Researcher: This site on a Streptococcus DUF4176 domain-containing protein mixes strand edges, aromatic side chains and scattered charges. A binder has to cover the greasy parts without leaving polar groups unpartnered.

The target is: MAAASRQQLPVGSVVNISDEAANVVIIGQFPVVENDGDKGYYDFVGVTLPIGYDAKTLLFFNKEDINNVIFLGYIDAAFQSFLKEADSFEKETRLQKLKASQARREQDDL

The starting 64-residue minibinder is: VYRLPADSEGIFPDLGTLWAAKQQPNNPLARRVVELAEKIIAGESTPAEEAELRRLSREFVRSQ

Computed backbone of the complex, before any changes:
């Protein structure tokens, strides 16, 4: 029943995440981010609803930050092809996976 | 949740951009984007290569 919510969620999925009252729509997967010289990745990037993309703020978070999957986005052959790329990325990357908390950078340096 | 301004220079192209570039093996711009992105993923990139990736990925996306 909830197989898609276990692993990868497609773009367009709506979730509720920790520390965010508004629901969030996923607009990208495996974003790479550099802040203060530390480079790493998150599982997802999203924007808050109902506004969506407002050219101001992007939210970066991981699967473990998701409390609920409210809506499952569109799954098609292109998404399934993208999942092969995601699998390769996770196996090959030397980038660290970053935490999406307020203490993110200071604690993730370990 | 980690919040960044949408115009932050610390945001690199996401995996979707890499995936799209890989679909175009005959496009020299796309090939360069893939080459640079794979160096970043392998932890082998220089700051100059990272700046080139940010610039070229924007060019690639605009050309789509």

Modeller: Every structure here, and every gain, loss or tie, is computed rather than measured. Each mutant is built on the best design so far and compared with it.

Researcher: Is F12V likely to harm binding?

Modeller: Yes, likely harmful. Phe12, in the binder's second strand, pairs its backbone with target Val32 and rests against Val32 and Lys39. Valine may be too small to replace the ring, but the mutant has no reliable modelled placement to confirm that.

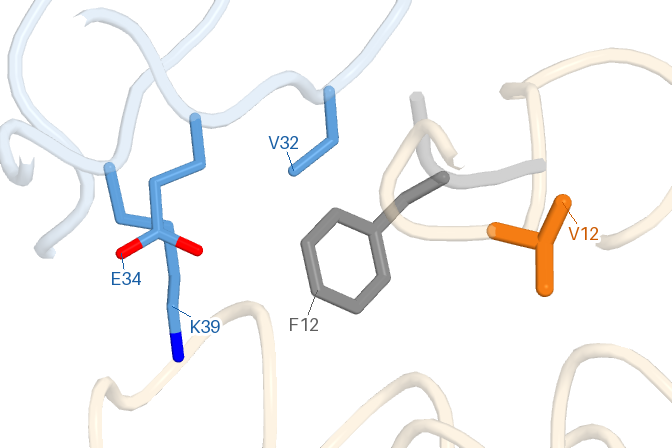
F12V beside target Val32, Glu34 and Lys39, with the old side chain gray, the new one orange and target residues blue. The close-ups each come from a single predicted structure, whose polar contacts are dashed; the text goes by what most predictions agree on, which may be fewer bonds.

Researcher: Do G10K and A42R together improve the fit?

Modeller: Yes, predicted binding improves, and both are carried forward. Binder loop residue 10 keeps its backbone hydrogen bond to target Glu34, and lysine now lies against that oppositely charged residue. Position 42, in the second helix, only grazes target Arg94 before and after. Neither swap can be credited alone.

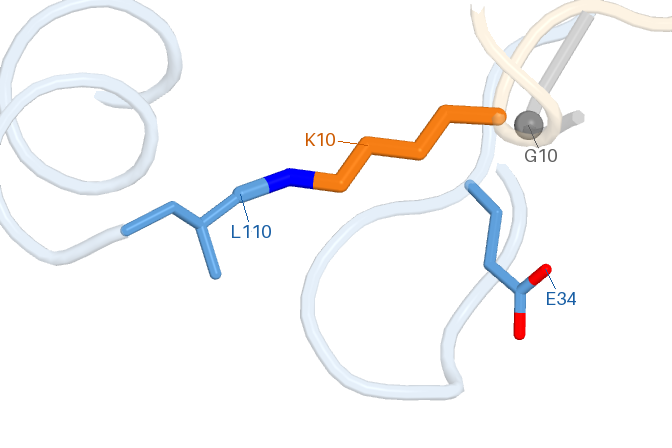
G10K with target Glu34 and Leu110.

Researcher: Would F12D be a gain or a loss?

Modeller: A predicted loss. Aspartate keeps the backbone bond and contact with target Val32 and adds a salt bridge to Lys39. Taken with valine's result, this suggests that the ring's broad surface matters more than a charge pair.

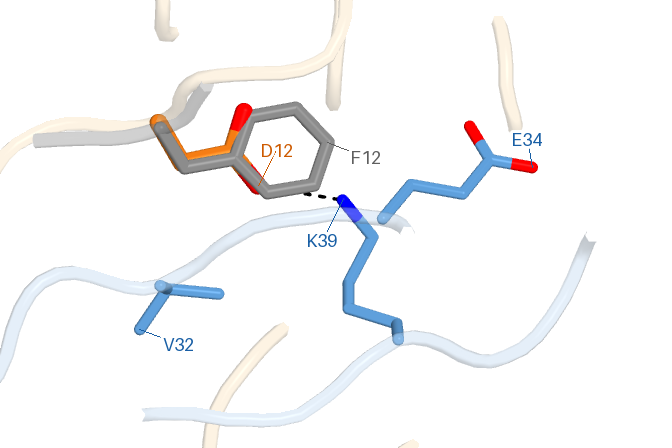
F12D with target Val32, Glu34 and Lys39.

Researcher: What is predicted for V1A?

Modeller: Improvement, so alanine stays. The binder's first residue still touches target Leu59 but trades Ile17 for Glu20, while binder Leu4 loses contact with target Val33. A smaller side chain may let the terminus settle more comfortably.

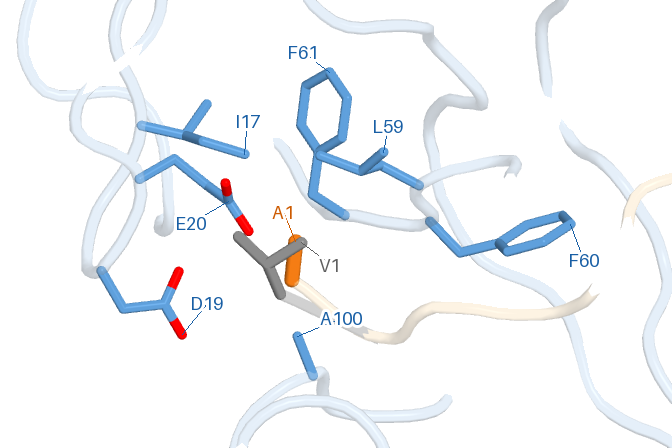
V1A with target Ile17, Glu20 and Leu59.

Researcher: Does the E50D mutant bind more tightly than the best design so far?

Modeller: Yes, it is predicted to, and the swap is kept. Either acid in the binder's third helix forms a salt bridge to target Lys39 while sitting near the like-charged Glu34. The contacts do not explain the shorter one's advantage.

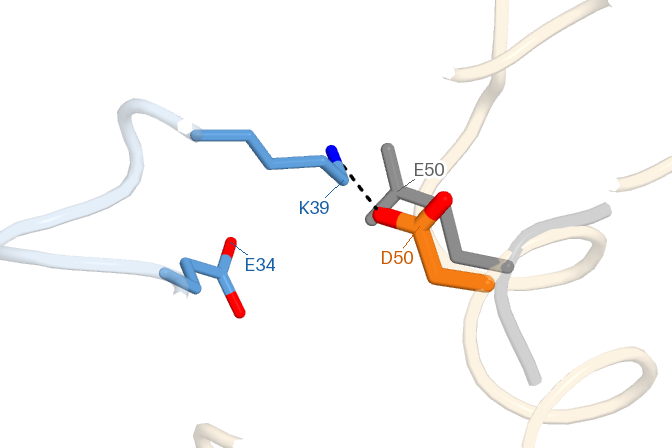
E50D with target Glu34 and Lys39.

Researcher: Does I41V lose affinity?

Modeller: No, computed affinity is roughly preserved, and Ile41 stays. In the binder's second helix, valine still meets target Phe89 and Thr93 and pairs backbones with Arg94, though a hydrogen bond to Thr93 goes. Isoleucine's extra carbon seems dispensable.

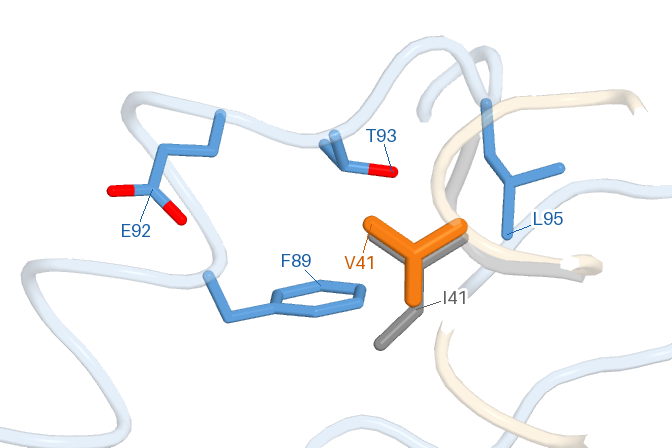
I41V with target Phe89, Glu92, Thr93 and Leu95.

Researcher: Is A1V with K10G likely to be harmful?

Modeller: Yes, likely harmful. Binder Val1 regains target Ile17 and hydrogen bonds to Asp19, while Gly10 keeps the backbone bond to target Glu34. Among other shifts, binder Phe12 loses contact with target Lys39. The result agrees with the earlier gains, without separating the two reversions.

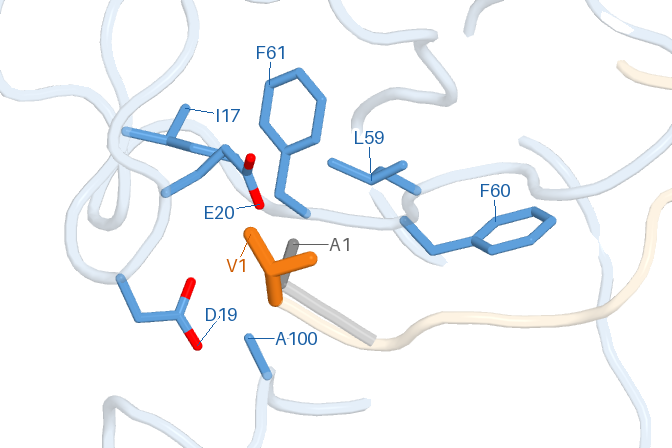
A1V with target Ile17, Asp19, Glu20 and Leu59.

Researcher: Does W19Y improve complementarity?

Modeller: No, modelled binding is about the same, so Trp19 remains. In the binder's first helix, tyrosine retains the hydrogen bond to target Ser81 and the packing against Ser81, Phe82 and Glu85. Losing touch with Ala78 apparently costs little.

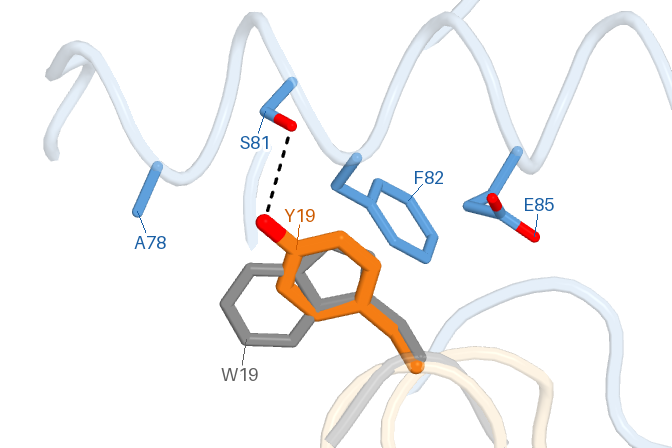
W19Y with target Ala78, Ser81, Phe82 and Glu85.

Researcher: Would D14R with D50N be a gain or a loss?

Modeller: A large predicted loss. Asp14, in the binder's second strand, hydrogen bonds to the backbone of target Gln29 and touches Pro31; arginine instead meets Gly28 and Val45. Neutral Asn50 gives up the salt bridge to target Lys39. Either lost interaction, or both, could be responsible.

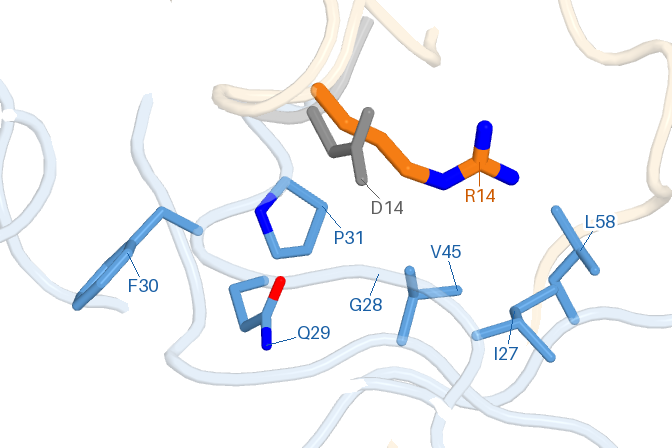
D14R with target Gly28, Gln29, Pro31 and Val45.

Researcher: What is the prediction for D14L?

Modeller: Decline, and a steep one. Leucine leaves target Gln29 and Pro31 for Val32, and neighbouring binder Leu15 loses its backbone bond to Gln29. A small polar residue may help seat this stretch of the binder.

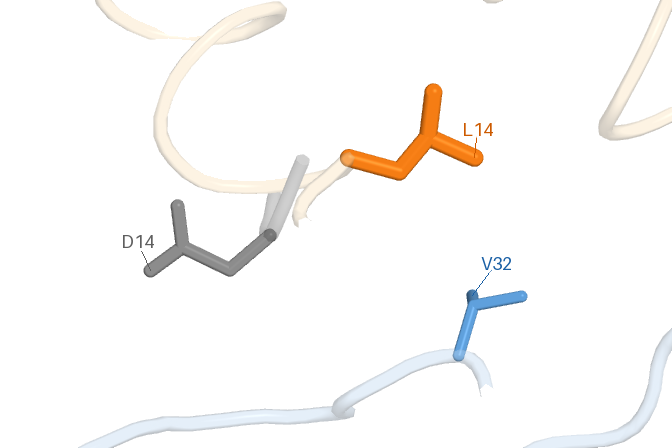
D14L near target Val32, with the old binder laid onto the new pose.

Researcher: Does R3K make binding tighter?

Modeller: No, it is expected to be about as tight, and Arg3 stays. In the binder's first strand, lysine keeps the salt bridge to target Glu20 and the contacts with Thr57 and Leu59. Either long, positive side chain appears to serve.

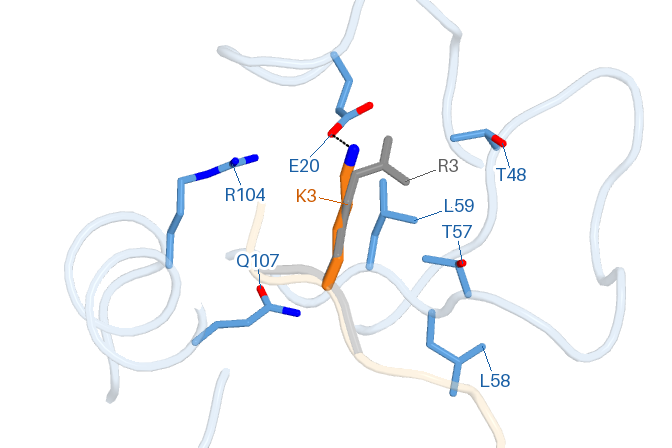
R3K with target Glu20, Thr57 and Leu59.

Researcher: Does the mutant with K10R and D50E lose affinity?

Modeller: Yes, predicted affinity drops. Binder Arg10 keeps the backbone bond to target Glu34 and leans on it, but approaches target Arg105, which may repel it. Binder Glu50 retains the bridge to target Lys39, yet undoes an earlier gain, so arginine need not be at fault.

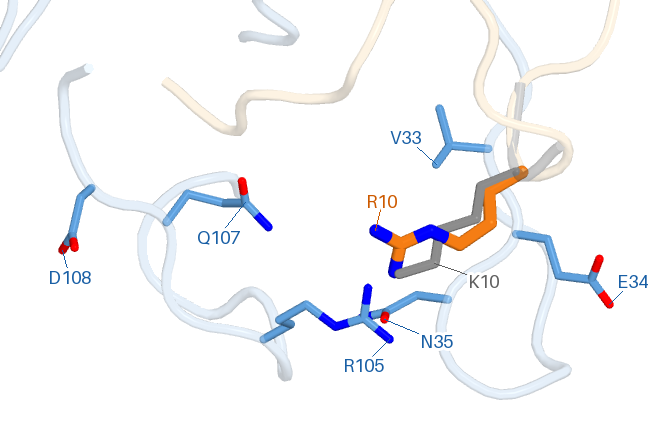
K10R with target Glu34 and Arg105.

Researcher: Is I40F likely to hurt binding?

Modeller: Yes, it is predicted to hurt badly. Ile40, in the binder's second helix, rests on target Lys39, and phenylalanine also reaches Val32 and Leu95. The added contacts do not explain the loss, though the ring might crowd binder Phe12, which shares that patch.

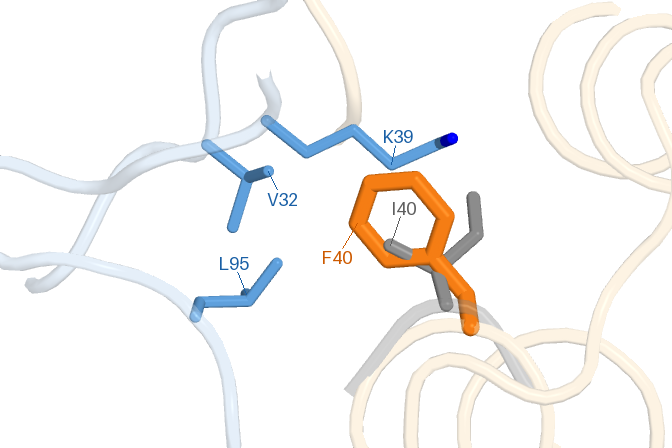
I40F with target Val32, Lys39 and Leu95.

Researcher: Does K22Q improve the match to the target?

Modeller: No, computed binding worsens. Lys22, in the binder's first helix, forms a salt bridge with target Glu85, which glutamine hardly reaches. Binder Trp19 also loses its hydrogen bond to target Ser81. The charge pair probably helps hold this helix in place.

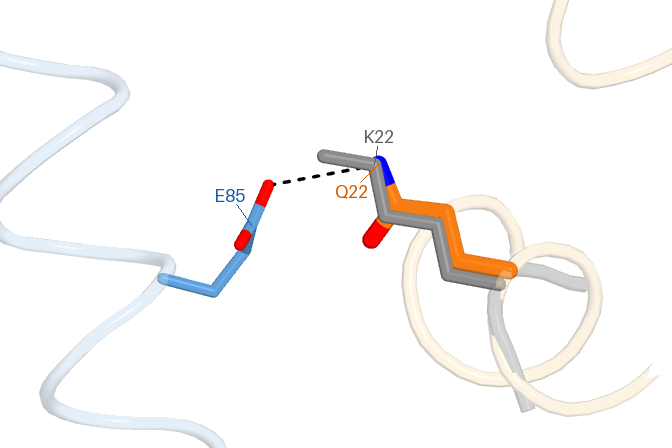
K22Q with target Glu85.

Researcher: Would W19F be a gain or a loss?

Modeller: Neither, by prediction, so tryptophan is retained. Phenylalanine still covers target Ser81, Phe82 and Glu85, without the Ala78 contact or the Ser81 hydrogen bond. All three aromatics fare alike, suggesting that ring packing matters more than that bond.

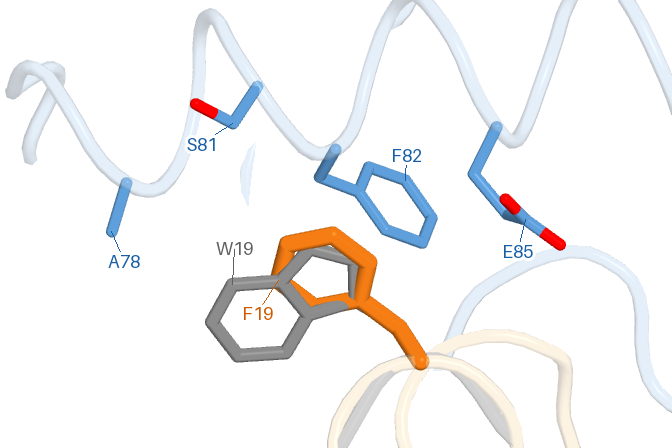
W19F with target Ala78, Ser81, Phe82 and Glu85.

Researcher: Give the expected effect of G16S.

Modeller: Decline. Gly16, in the binder's first helix, just brushes target Gln29 and Phe82, and serine adds a hydrogen bond to Gln29. Perhaps space is tight, or the bond fails to repay stripping water from the hydroxyl.

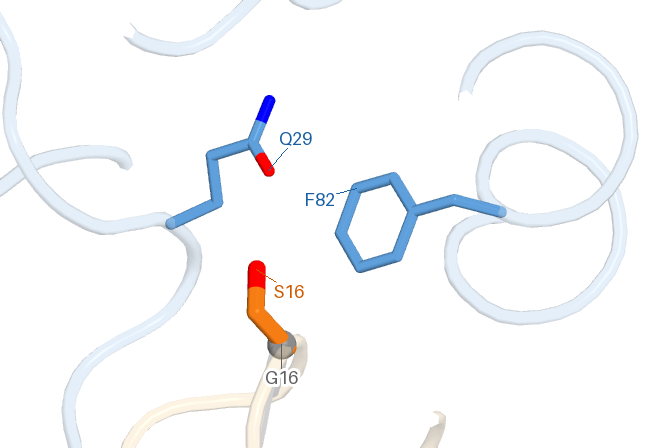
G16S with target Gln29 and Phe82.

Researcher: Does the P13F mutant bind more tightly than the best design so far?

Modeller: Yes, it is modelled as tighter, and the swap is adopted. Pro13, in the binder's second strand, scarcely meets target Val32, whereas phenylalanine lies against it and forms a backbone hydrogen bond. Proline has no amide hydrogen, so replacing it plausibly extends the strand pairing. Elsewhere, binder Tyr2 gains a hydrogen bond to target Glu34, while binder Asp14 loses its bond to target Gln29.

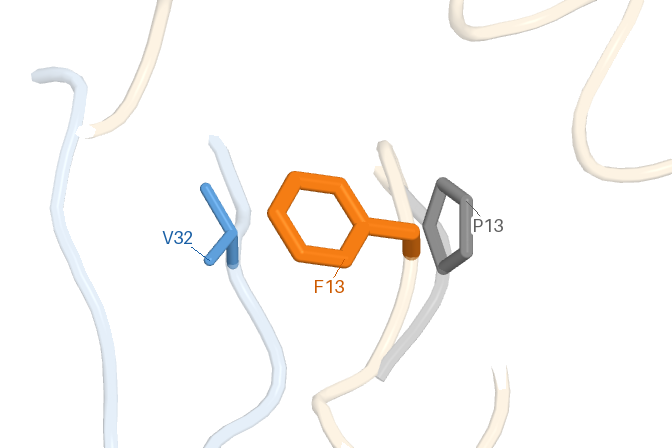
P13F with target Val32.

Researcher: Does F13W with L15V lose affinity?

Modeller: Yes, predicted affinity falls sharply. Binder Trp13 keeps its hold on target Val32 and reaches Phe89. Leu15, in the binder's first helix, nestles among target Phe30, Phe82, Glu85, Ala86 and Phe89; valine loses Ala86 but adds a backbone bond to Phe30. Valine may underfill the pocket or tryptophan may crowd it, and their effects cannot be separated.

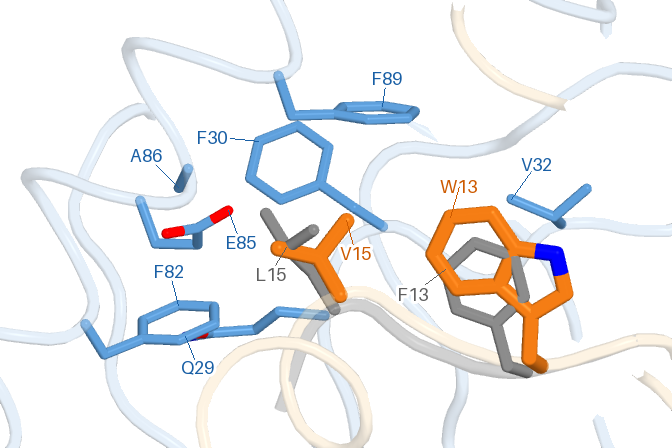
L15V and F13W with target Phe30, Val32, Phe82, Ala86 and Phe89.

Researcher: Which design is best overall?

Modeller: The one carrying V1A, G10K, P13F, A42R and E50D. It is predicted to bind far better than the start, with a confidently modelled interface.

Its sequence is: AYRLPADSEKIFFDLGTLWAAKQQPNNPLARRVVELAEKIIRGESTPAEDAELRRLSREFVRSQ

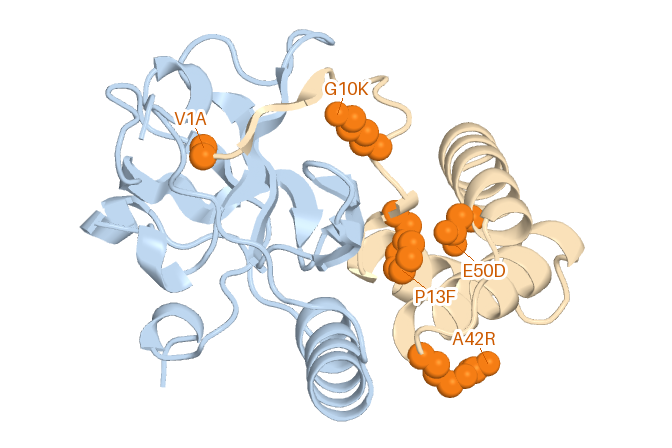
The whole final complex, with the target pale blue, the binder pale orange and side chains that differ from the start as orange spheres.

Researcher: What does this target want from a binder?

Modeller: The predictions favor backbone pairing along two edges. Binder residues 2, 4 and 6 pair with target Phe60, Leu58 and Lys56, and binder residues 10, 12 and 13 with target Glu34 and Val32. Phenylalanine is preferred at both 12 and 13.

Against the target's helices, they favor leucine at binder position 15, an aromatic at 19, and isoleucine or valine at 41. Opposite charges complete the interface: binder Arg3 or Lys3 for target Glu20, binder Lys22 for target Glu85, and binder Asp50 for target Lys39. The binder's Ala1, Asp14 and Gly16 are also preferred, while the support for Lys10 and Leu15 comes only from paired swaps.

The predictions argue against valine or aspartate at 12, proline at 13, leucine at 14, serine at 16, glutamine at 22 and phenylalanine at 40. Several of those add a contact, so a new salt bridge, hydrogen bond or ring is worth seeking only where the side chain also fits.